A binder for this site on an NlpC/P60 family protein from Solirubrobacterales had to meet a mixed chemical surface. The site was built mostly from loops, with aromatic rings set among polar and charged groups, so the problem was to cover the rings without stranding their neighbours away from water or a hydrogen-bond partner. None of these binders was made or tested, and every structure and binding effect described here is a computed prediction.

Target sequence: MRTTNGVRAKRYKGTTVDGRTAYFARVPLAAPAQVQNAVIAANKIVGKPYKWGGGHARVEDSGYDCSGTVSYALIGAQLLDAPLSSYEFDDAWKTGEAGTGQWMTVYGNDSHAFAIIAGLRLDTSAAYDKGGLKGPQWRPNNRKDADDFVATHPAGL

Starting sequence of the 78-residue helical minibinder: QDYKKHYDAFEEFLKERGLSDFFEKNKDDIEDLFKKLVKAEEHEEVKKLFVDFIKSKGGENPEQLFKDFQKAMHRRFF

Folding the sequences together gives this model.
């Protein structure tokens, strides 16, 4: 049974070290350590710009694309060793198990990737996030087009 | 943003597909395209710029070409 997390990360507005507005997530202390580490990692890159190809040639980058953002969180969680492209995130052999997870779900297709982690969406696209910032960002809503993606989740999460 | 790594990757990608003549004929326009691509603020902007460029040059299956090039870039950098 892997639909949604029992505990949600709380989103809050803040400022990055270089002065950009960003939405961060408070680390959900009741979550498994890997989920906590994914949130910690993603908090390091929210507010950075979208950068085509960002996060692939180097994990620490000045900007991130869709799959580079998801990869960064998973690498920080020690759930992934190297960045994947969006079309690789639709492959349960690389991400864990098919379907939605209790704590984390990775959504991938040929064009885009995003994740739901502890009830918050991590996504470079502001689609379905009216007024949302572009680039890597925590967002309060899932996408209405989530069914156009393949859902997978790390085993046990 | 330094566009040159992406531009060089595209040249090699086209060369591997026997399209060196397309690259040489259009190399200035391709360079201008890549300067815009690295400044894009979201994926849909990157895709639209690339697809529209290929269409403007009479290319077939521009969305598939974009997908194939993204795969080639990923392999080149990892």
């Amino acid at each position: 049974m892997r639909t949604t997390n029992g505990v949600r990360a709380k989103r809050y507005k803040g400022t990055t070290v270089d002065g950009r507005t960003a939405y961060f997530a408070r680390v959900p202390l009741a979550a498994p350590a890997q989920v906590q580490n994914a949130v910690i990692a993603a908090n390091k890159i929210v507010g950075k710009p979208y950068k085509w190809g960002g996060g692939h040639a180097r994990v620490e980058d000045s900007g991130y694309d869709c799959s580079g953002t998801v990869s960064y969180a998973l690498i920080g969680a020690q759930l992934l060793d190297a960045p994947l492209s969006s079309y690789e995130f639709d492959d349960a052999w690389k991400t864990g198990e098919a379907g939605t997870g209790q704590w984390m779900t990775v959504y991938g297709n040929d064009s885009h990737a995003f994740a739901i982690i502890a009830g918050l969406r991590l996504d470079t696209s502001a689609a379905y996030d009216k007024g949302g910032l572009k680039g890597p960002q925590w967002r309060p809503n899932n996408r209405k087009d989530a069914d156009d993606f393949v859902a997978t989740h790390p085993a046990g999460l | 943003q330094d566009y040159k790594k992406h531009y060089d990757a595209f040249e090699e990608f086209l060369k591997e597909r026997g399209l060196s003549d397309f690259f040489e004929k259009n190399k200035d326009d391709i360079e201008d395209l890549f300067k815009k691509l690295v400044k894009a603020e979201e994926h849909e902007e990157v895709k639209k710029l690339f697809v529209d460029f290929i269409k403007s040059k009479g290319g077939e299956n521009p969305e598939q070409l974009f997908k194939d090039f993204q795969k080639a870039m990923h392999r080149r950098f990892f």

All substitutions were in the binder, and residues of the target are labelled as such.

## Design 1: E41D, V46L, F66L

One would expect the E41D, V46L and F66L variant to bind more weakly than the starting sequence, which was the first running best. The substitutions shortened a loop acid, enlarged a side chain in helix 3 and removed a ring from helix 4. Neither binder could be placed reliably on the target, so no contacts explained the decline, and the changes were dropped.

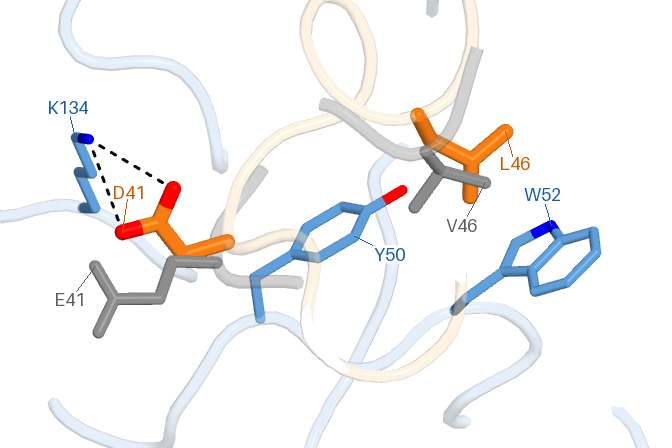
Binder E41D and V46L with target Y50, W52 and K134, showing old side chains in gray, new ones in orange and target residues in blue. Each close-up shows one of several predicted models, with close polar atoms joined by dashes; the text counts only contacts that most of the models share.

## Design 2: F69R

With F69R, the binder was predicted to underperform the running best. Replacing a hydrophobic ring with a charge may have disturbed packing around helix 4, but there was still no dependable model of the complex to check. The starting sequence stayed.

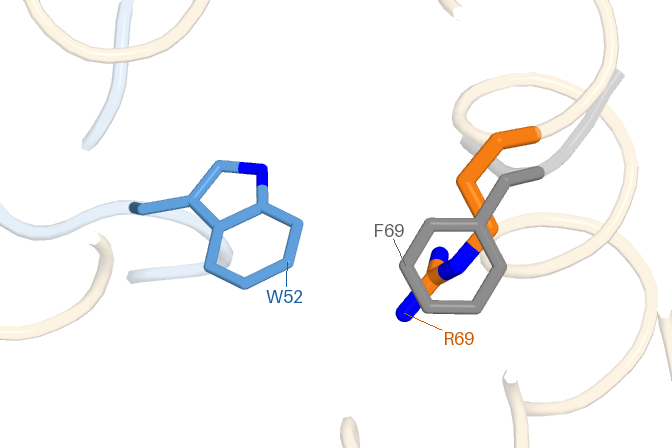
Binder F69R with target W52.

## Design 3: H6F, F69N, K71L

H6F, F69N and K71L on the binder sent predicted binding down against the running best. These changes to helices 1 and 4 left the binding mode unresolved and were discarded. Both replacements of F69 had now accompanied a decline, a tentative hint that its ring was useful.

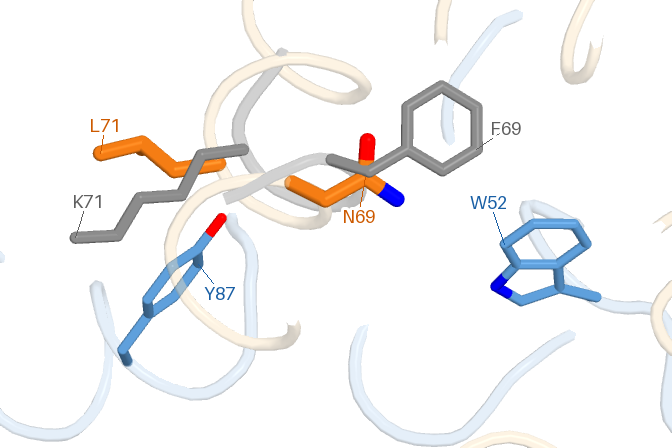
Binder K71L and F69N with target W52 and Y87.

## Design 4: F77L

As for F77L, the modelled binder ended up binding about as well as before. The leucine, at the end of helix 4, rested against target A57, whereas the phenylalanine had no trustworthy placement. This small hydrophobic contact brought no evident advantage, and the substitution was not kept.

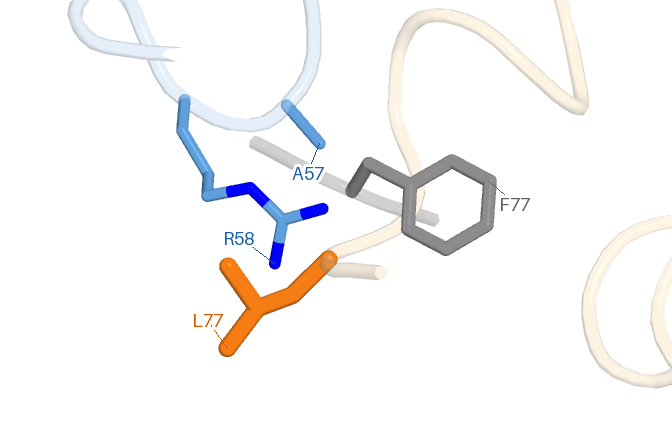
Binder F77L with target A57 and R58, the old binder superimposed on the new pose.

## Design 5: H43S, F78L

The H43S and F78L variant would be expected to bind far more tightly, and it became the running best. The binder now had a defined position. In helix 3, S43 lay against target Y50 and C66, hydrogen bonding to the tyrosine through both backbone and side chain, and also to the cysteine's backbone. The terminal L78 met target H56 and P83.

A small hydroxyl side chain plausibly fitted where a histidine ring could not, although neither substitution was tried alone.

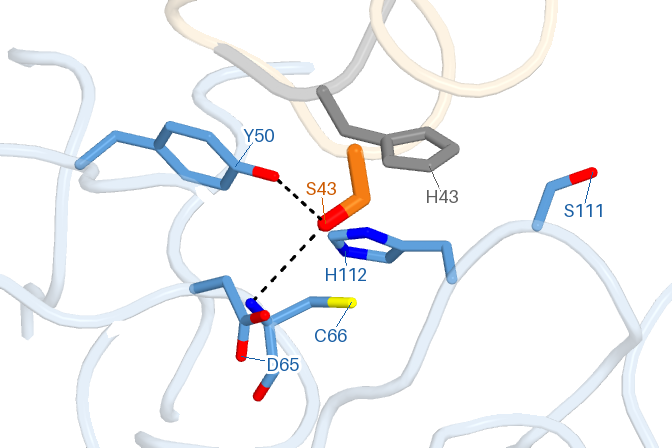
Binder H43S with target Y50, D65, C66, S111 and H112.

## Design 6: E42K

Assessed with E42K, the binder fell far short of the running best in predicted binding. E42, in the loop before helix 3, had formed a salt bridge with target K134; with lysine there, the binder no longer docked convincingly. Turning an attraction into a repulsion was the likely cause, and E42 was retained.

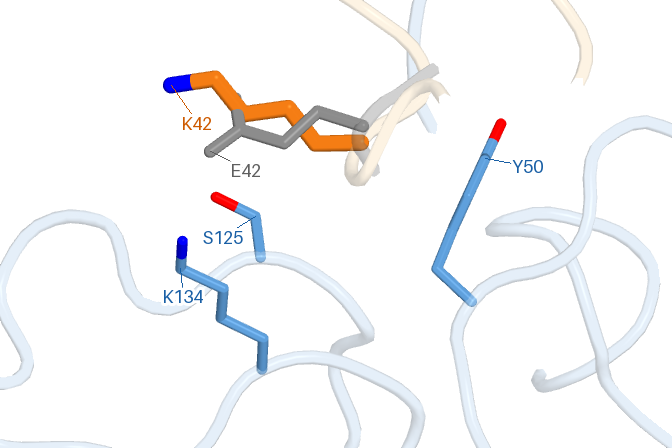
Binder E42K with target Y50, S125 and K134.

## Design 7: H6F, K47H, F66K

H6F, K47H and F66K sent predicted binding sharply up, and all three entered the running best. In helix 1, F6 lay against target W52 as histidine had, offering the indole a more hydrophobic partner. In helix 3, H47 kept the lysine's contact with target S111 and added packing against target D110 and a hydrogen bond to its backbone. Binder position 66 only grazed that aspartate before and after.

The ring pairing and the new hydrogen bond could both have helped, but the credit could not be divided. H6F had also been part of the unsuccessful third design, so it did not guarantee a gain.

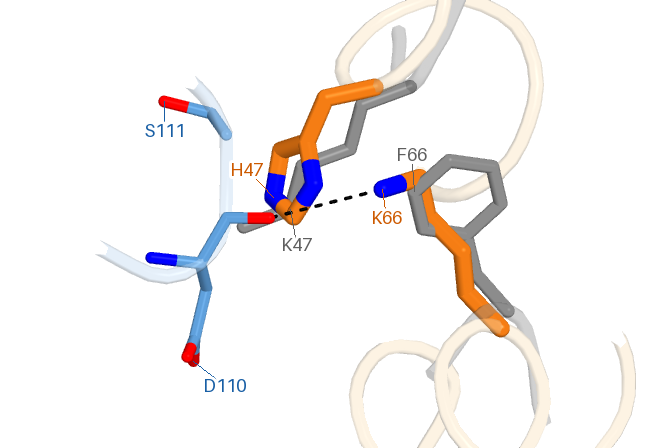
Binder K47H and F66K with target D110 and S111.

## Design 8: Q70V

As for Q70V, the binder ended up with better predicted binding and became the running best. The glutamine in helix 4 had only brushed target Y87, while valine packed against it, probably because a compact nonpolar group suited the aromatic ring.

The surroundings also adjusted. Binder K66 gained a hydrogen bond to target Y87, and binder H74 settled against target L84 and S85, although binder K67 lost its salt bridge to target D110.

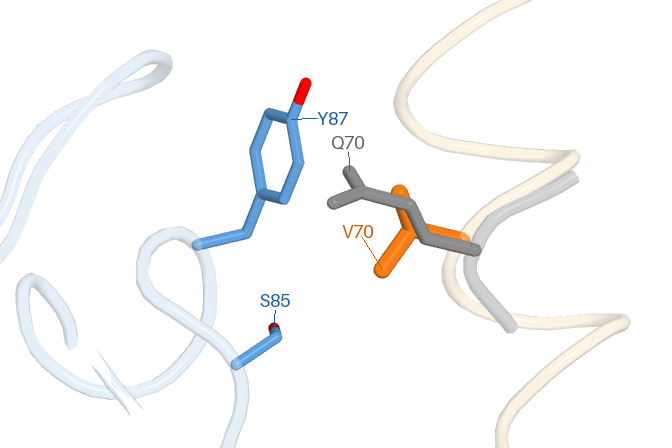
Binder Q70V with target S85 and Y87.

## Design 9: F6K, S43Q

One would expect the F6K and S43Q variant to bind far more weakly than the running best, and it was set aside. K6 still touched target W52, though without a ring. Q43 kept the bond to the backbone of target C66 and reached target H112, T124 and S125, but lost the hydrogen bonds to target Y50.

The binder shifted, and its E44 lost a salt bridge with target R143. The longer glutamine may have displaced it, though F6K could have shared the blame.

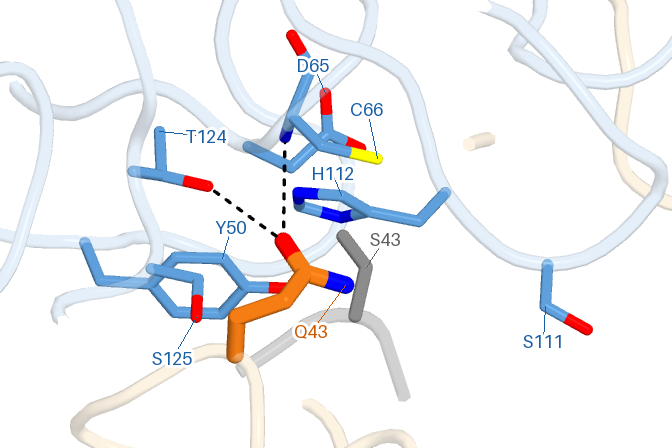
Binder S43Q with target Y50, D65, C66, S111, H112, T124 and S125.

## Design 10: F6M, S43E, H47K

With F6M, S43E and H47K, the binder was computed to underperform the running best by a wide margin. M6 remained against target W52, but E43 kept only packing with target Y50, losing the serine's hydrogen bonds. K47 found no steady partner where histidine had held target D110 and S111, and the binder moved. Losing both polar attachments on helix 3 was a plausible explanation, and nothing was carried forward.

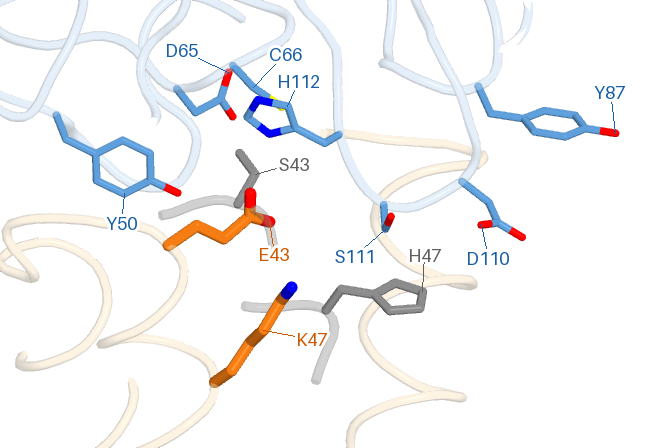
Binder S43E and H47K with target Y50, D65, C66, Y87, D110, S111 and H112.

## Design 11: A40L, E41Q, F77L

A40L, E41Q and F77L left predicted binding about flat, and the running best stood. Binder positions 40 and 77 still only skimmed target Y50 and A57, respectively. Q41 gave up a salt bridge with target K134 and leaned on target Y50 instead. Elsewhere, binder E42 gained a hydrogen bond to target S125, while binder H74 and L78 lost some packing. The charge at position 41 therefore seemed dispensable, unless the new contacts masked its loss.

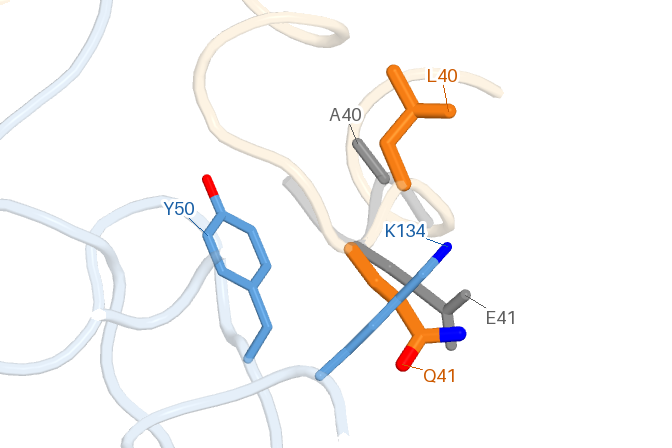
Binder E41Q and A40L with target Y50 and K134.

## Design 12: F6I, F34Y, K66R

As for F6I, F34Y and K66R, the modelled binder ended up binding far worse and was not kept. I6 and Y34, the latter in helix 2, both stayed against target W52, but binder V38 lost touch with it. R66 held the hydrogen bond to the backbone of target D110 but not the one to target Y87, and binder H47 lost its own bond to that backbone. Although chemically conservative, the substitutions together appeared to spoil the fit in both regions.

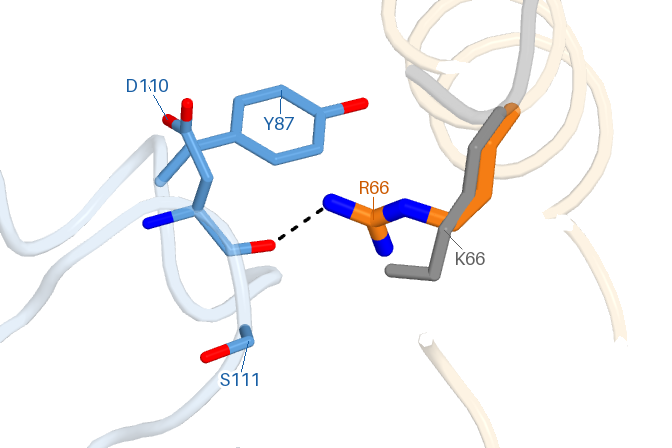
Binder K66R with target Y87, D110 and S111.

## Design 13: E42V

The E42V variant would be expected to bind far more weakly than the running best, and it was dropped. Valine still touched target K134 but could not form the salt bridge. The binder shifted, separating its S43 from hydrogen bonding with target Y50 and its V38 from target W52. New salt bridges from binder D2 to target K51 and R58 did not compensate. This single substitution suggested that E42 helped align the wider interface.

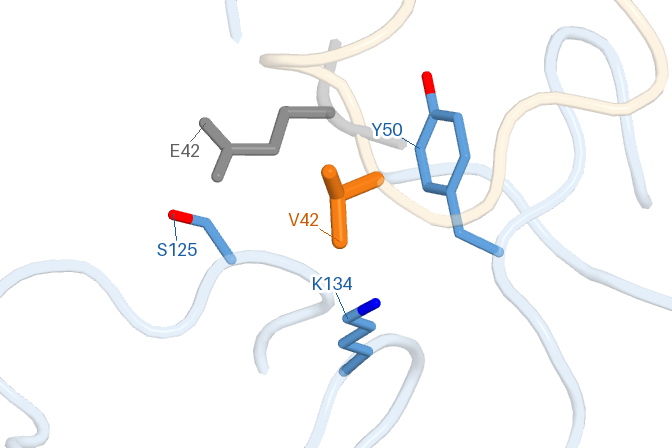
Binder E42V with target Y50, S125 and K134.

## Design 14: L37A, E41G

Assessed with L37A and E41G, the binder underperformed the running best in the prediction, so neither was adopted. A37, in helix 2, still met target W52 but had less surface to offer. G41 lost the salt bridge to target K134 and made only glancing contact with it and target Y50. Since Design 11 had tolerated losing that bridge, thinner packing or a more flexible loop seemed the likelier cause.

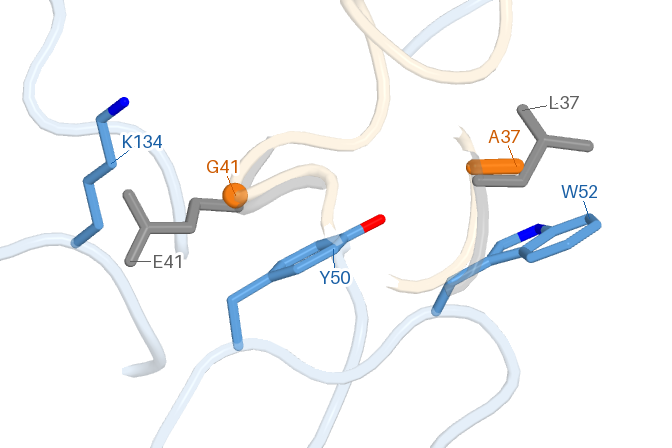
Binder E41G and L37A with target Y50, W52 and K134.

## Design 15: F34I, V38Y, E42Y

F34I, V38Y and E42Y sent predicted binding steeply down, leaving the running best unchanged. F34 and V38 had both pressed against target W52; I34 made no lasting contact, and Y38 scarcely reached the ring. Y42 traded the salt bridge with target K134 for a light touch on target Y50. Losing E42 might have been enough, but poorer coverage of the tryptophan could have contributed.

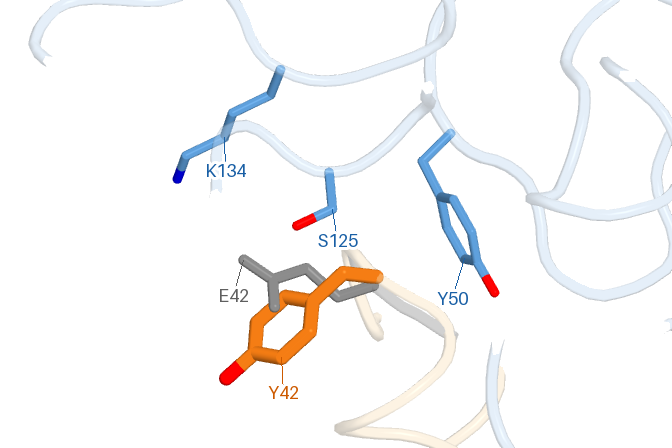
Binder E42Y with target Y50, S125 and K134.

## Design 16: V38I, E42D, H47V

As for V38I, E42D and H47V, the binder ended up with far worse predicted binding, and the set was rejected. I38 only grazed target W52, and V47 kept contact with target S111 but lost target D110. D42 preserved the salt bridge with target K134, yet the binder shifted and its S43 left target Y50 for target H112. An acid at position 42 was thus not sufficient here, though the effect of its shorter reach could not be separated from the other changes.

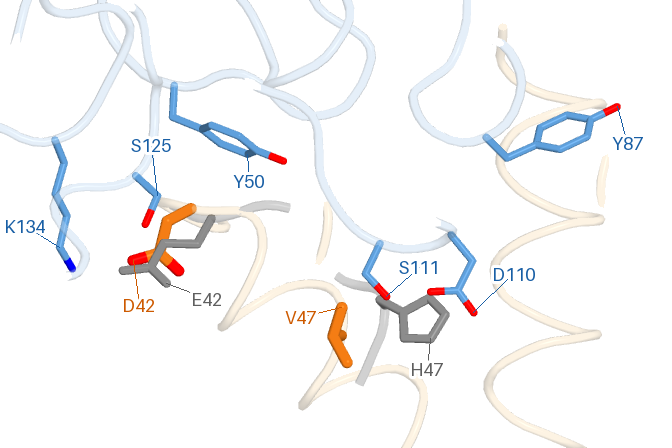
Binder E42D and H47V with target Y50, Y87, D110, S111, S125 and K134.

The best overall was Design 8, carrying H6F, H43S, K47H, F66K, Q70V and F78L. It had a confidently modelled interface and was predicted to bind far better than the start.

Final sequence: QDYKKFYDAFEEFLKERGLSDFFEKNKDDIEDLFKKLVKAEESEEVHKLFVDFIKSKGGENPEQLKKDFVKAMHRRFL

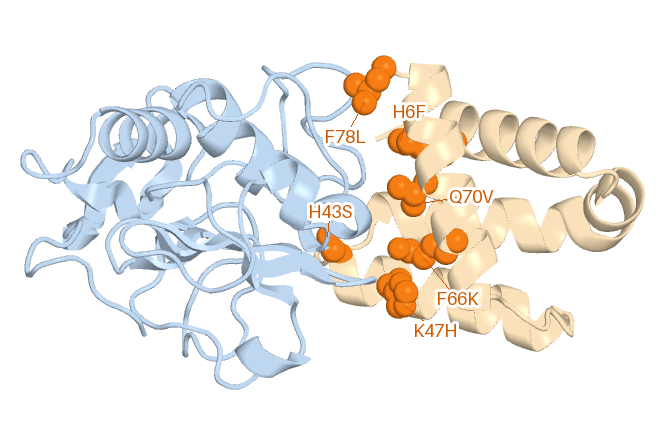
The whole final complex, with the target pale blue, the binder pale orange and side chains that differ from the start as orange spheres.

The predictions favored a precise polar attachment around the start of binder helix 3: glutamate at 42 facing target K134, a small serine at 43 bonding to target Y50 and C66, and histidine at 47 reaching the backbone of target D110. They also favored hydrophobic cover for target W52, supplied by binder F6, F34, L37, V38, V46 and M73. Target Y87 was best served by a compact nonpolar V70 and a hydrogen bond from K66 on the binder, whose H74 and L78 met target H56.

The evidence was cleanest at binder positions 42 and 70, which were changed alone; the other preferences were inferred from grouped substitutions and modelled contacts. Positions 40 and 77 appeared tolerant. The predictions argued against removing or reversing the charge at 42, putting a larger side chain at 43, replacing H47, or reshaping the cluster around target W52, even when the altered binder picked up new contacts elsewhere.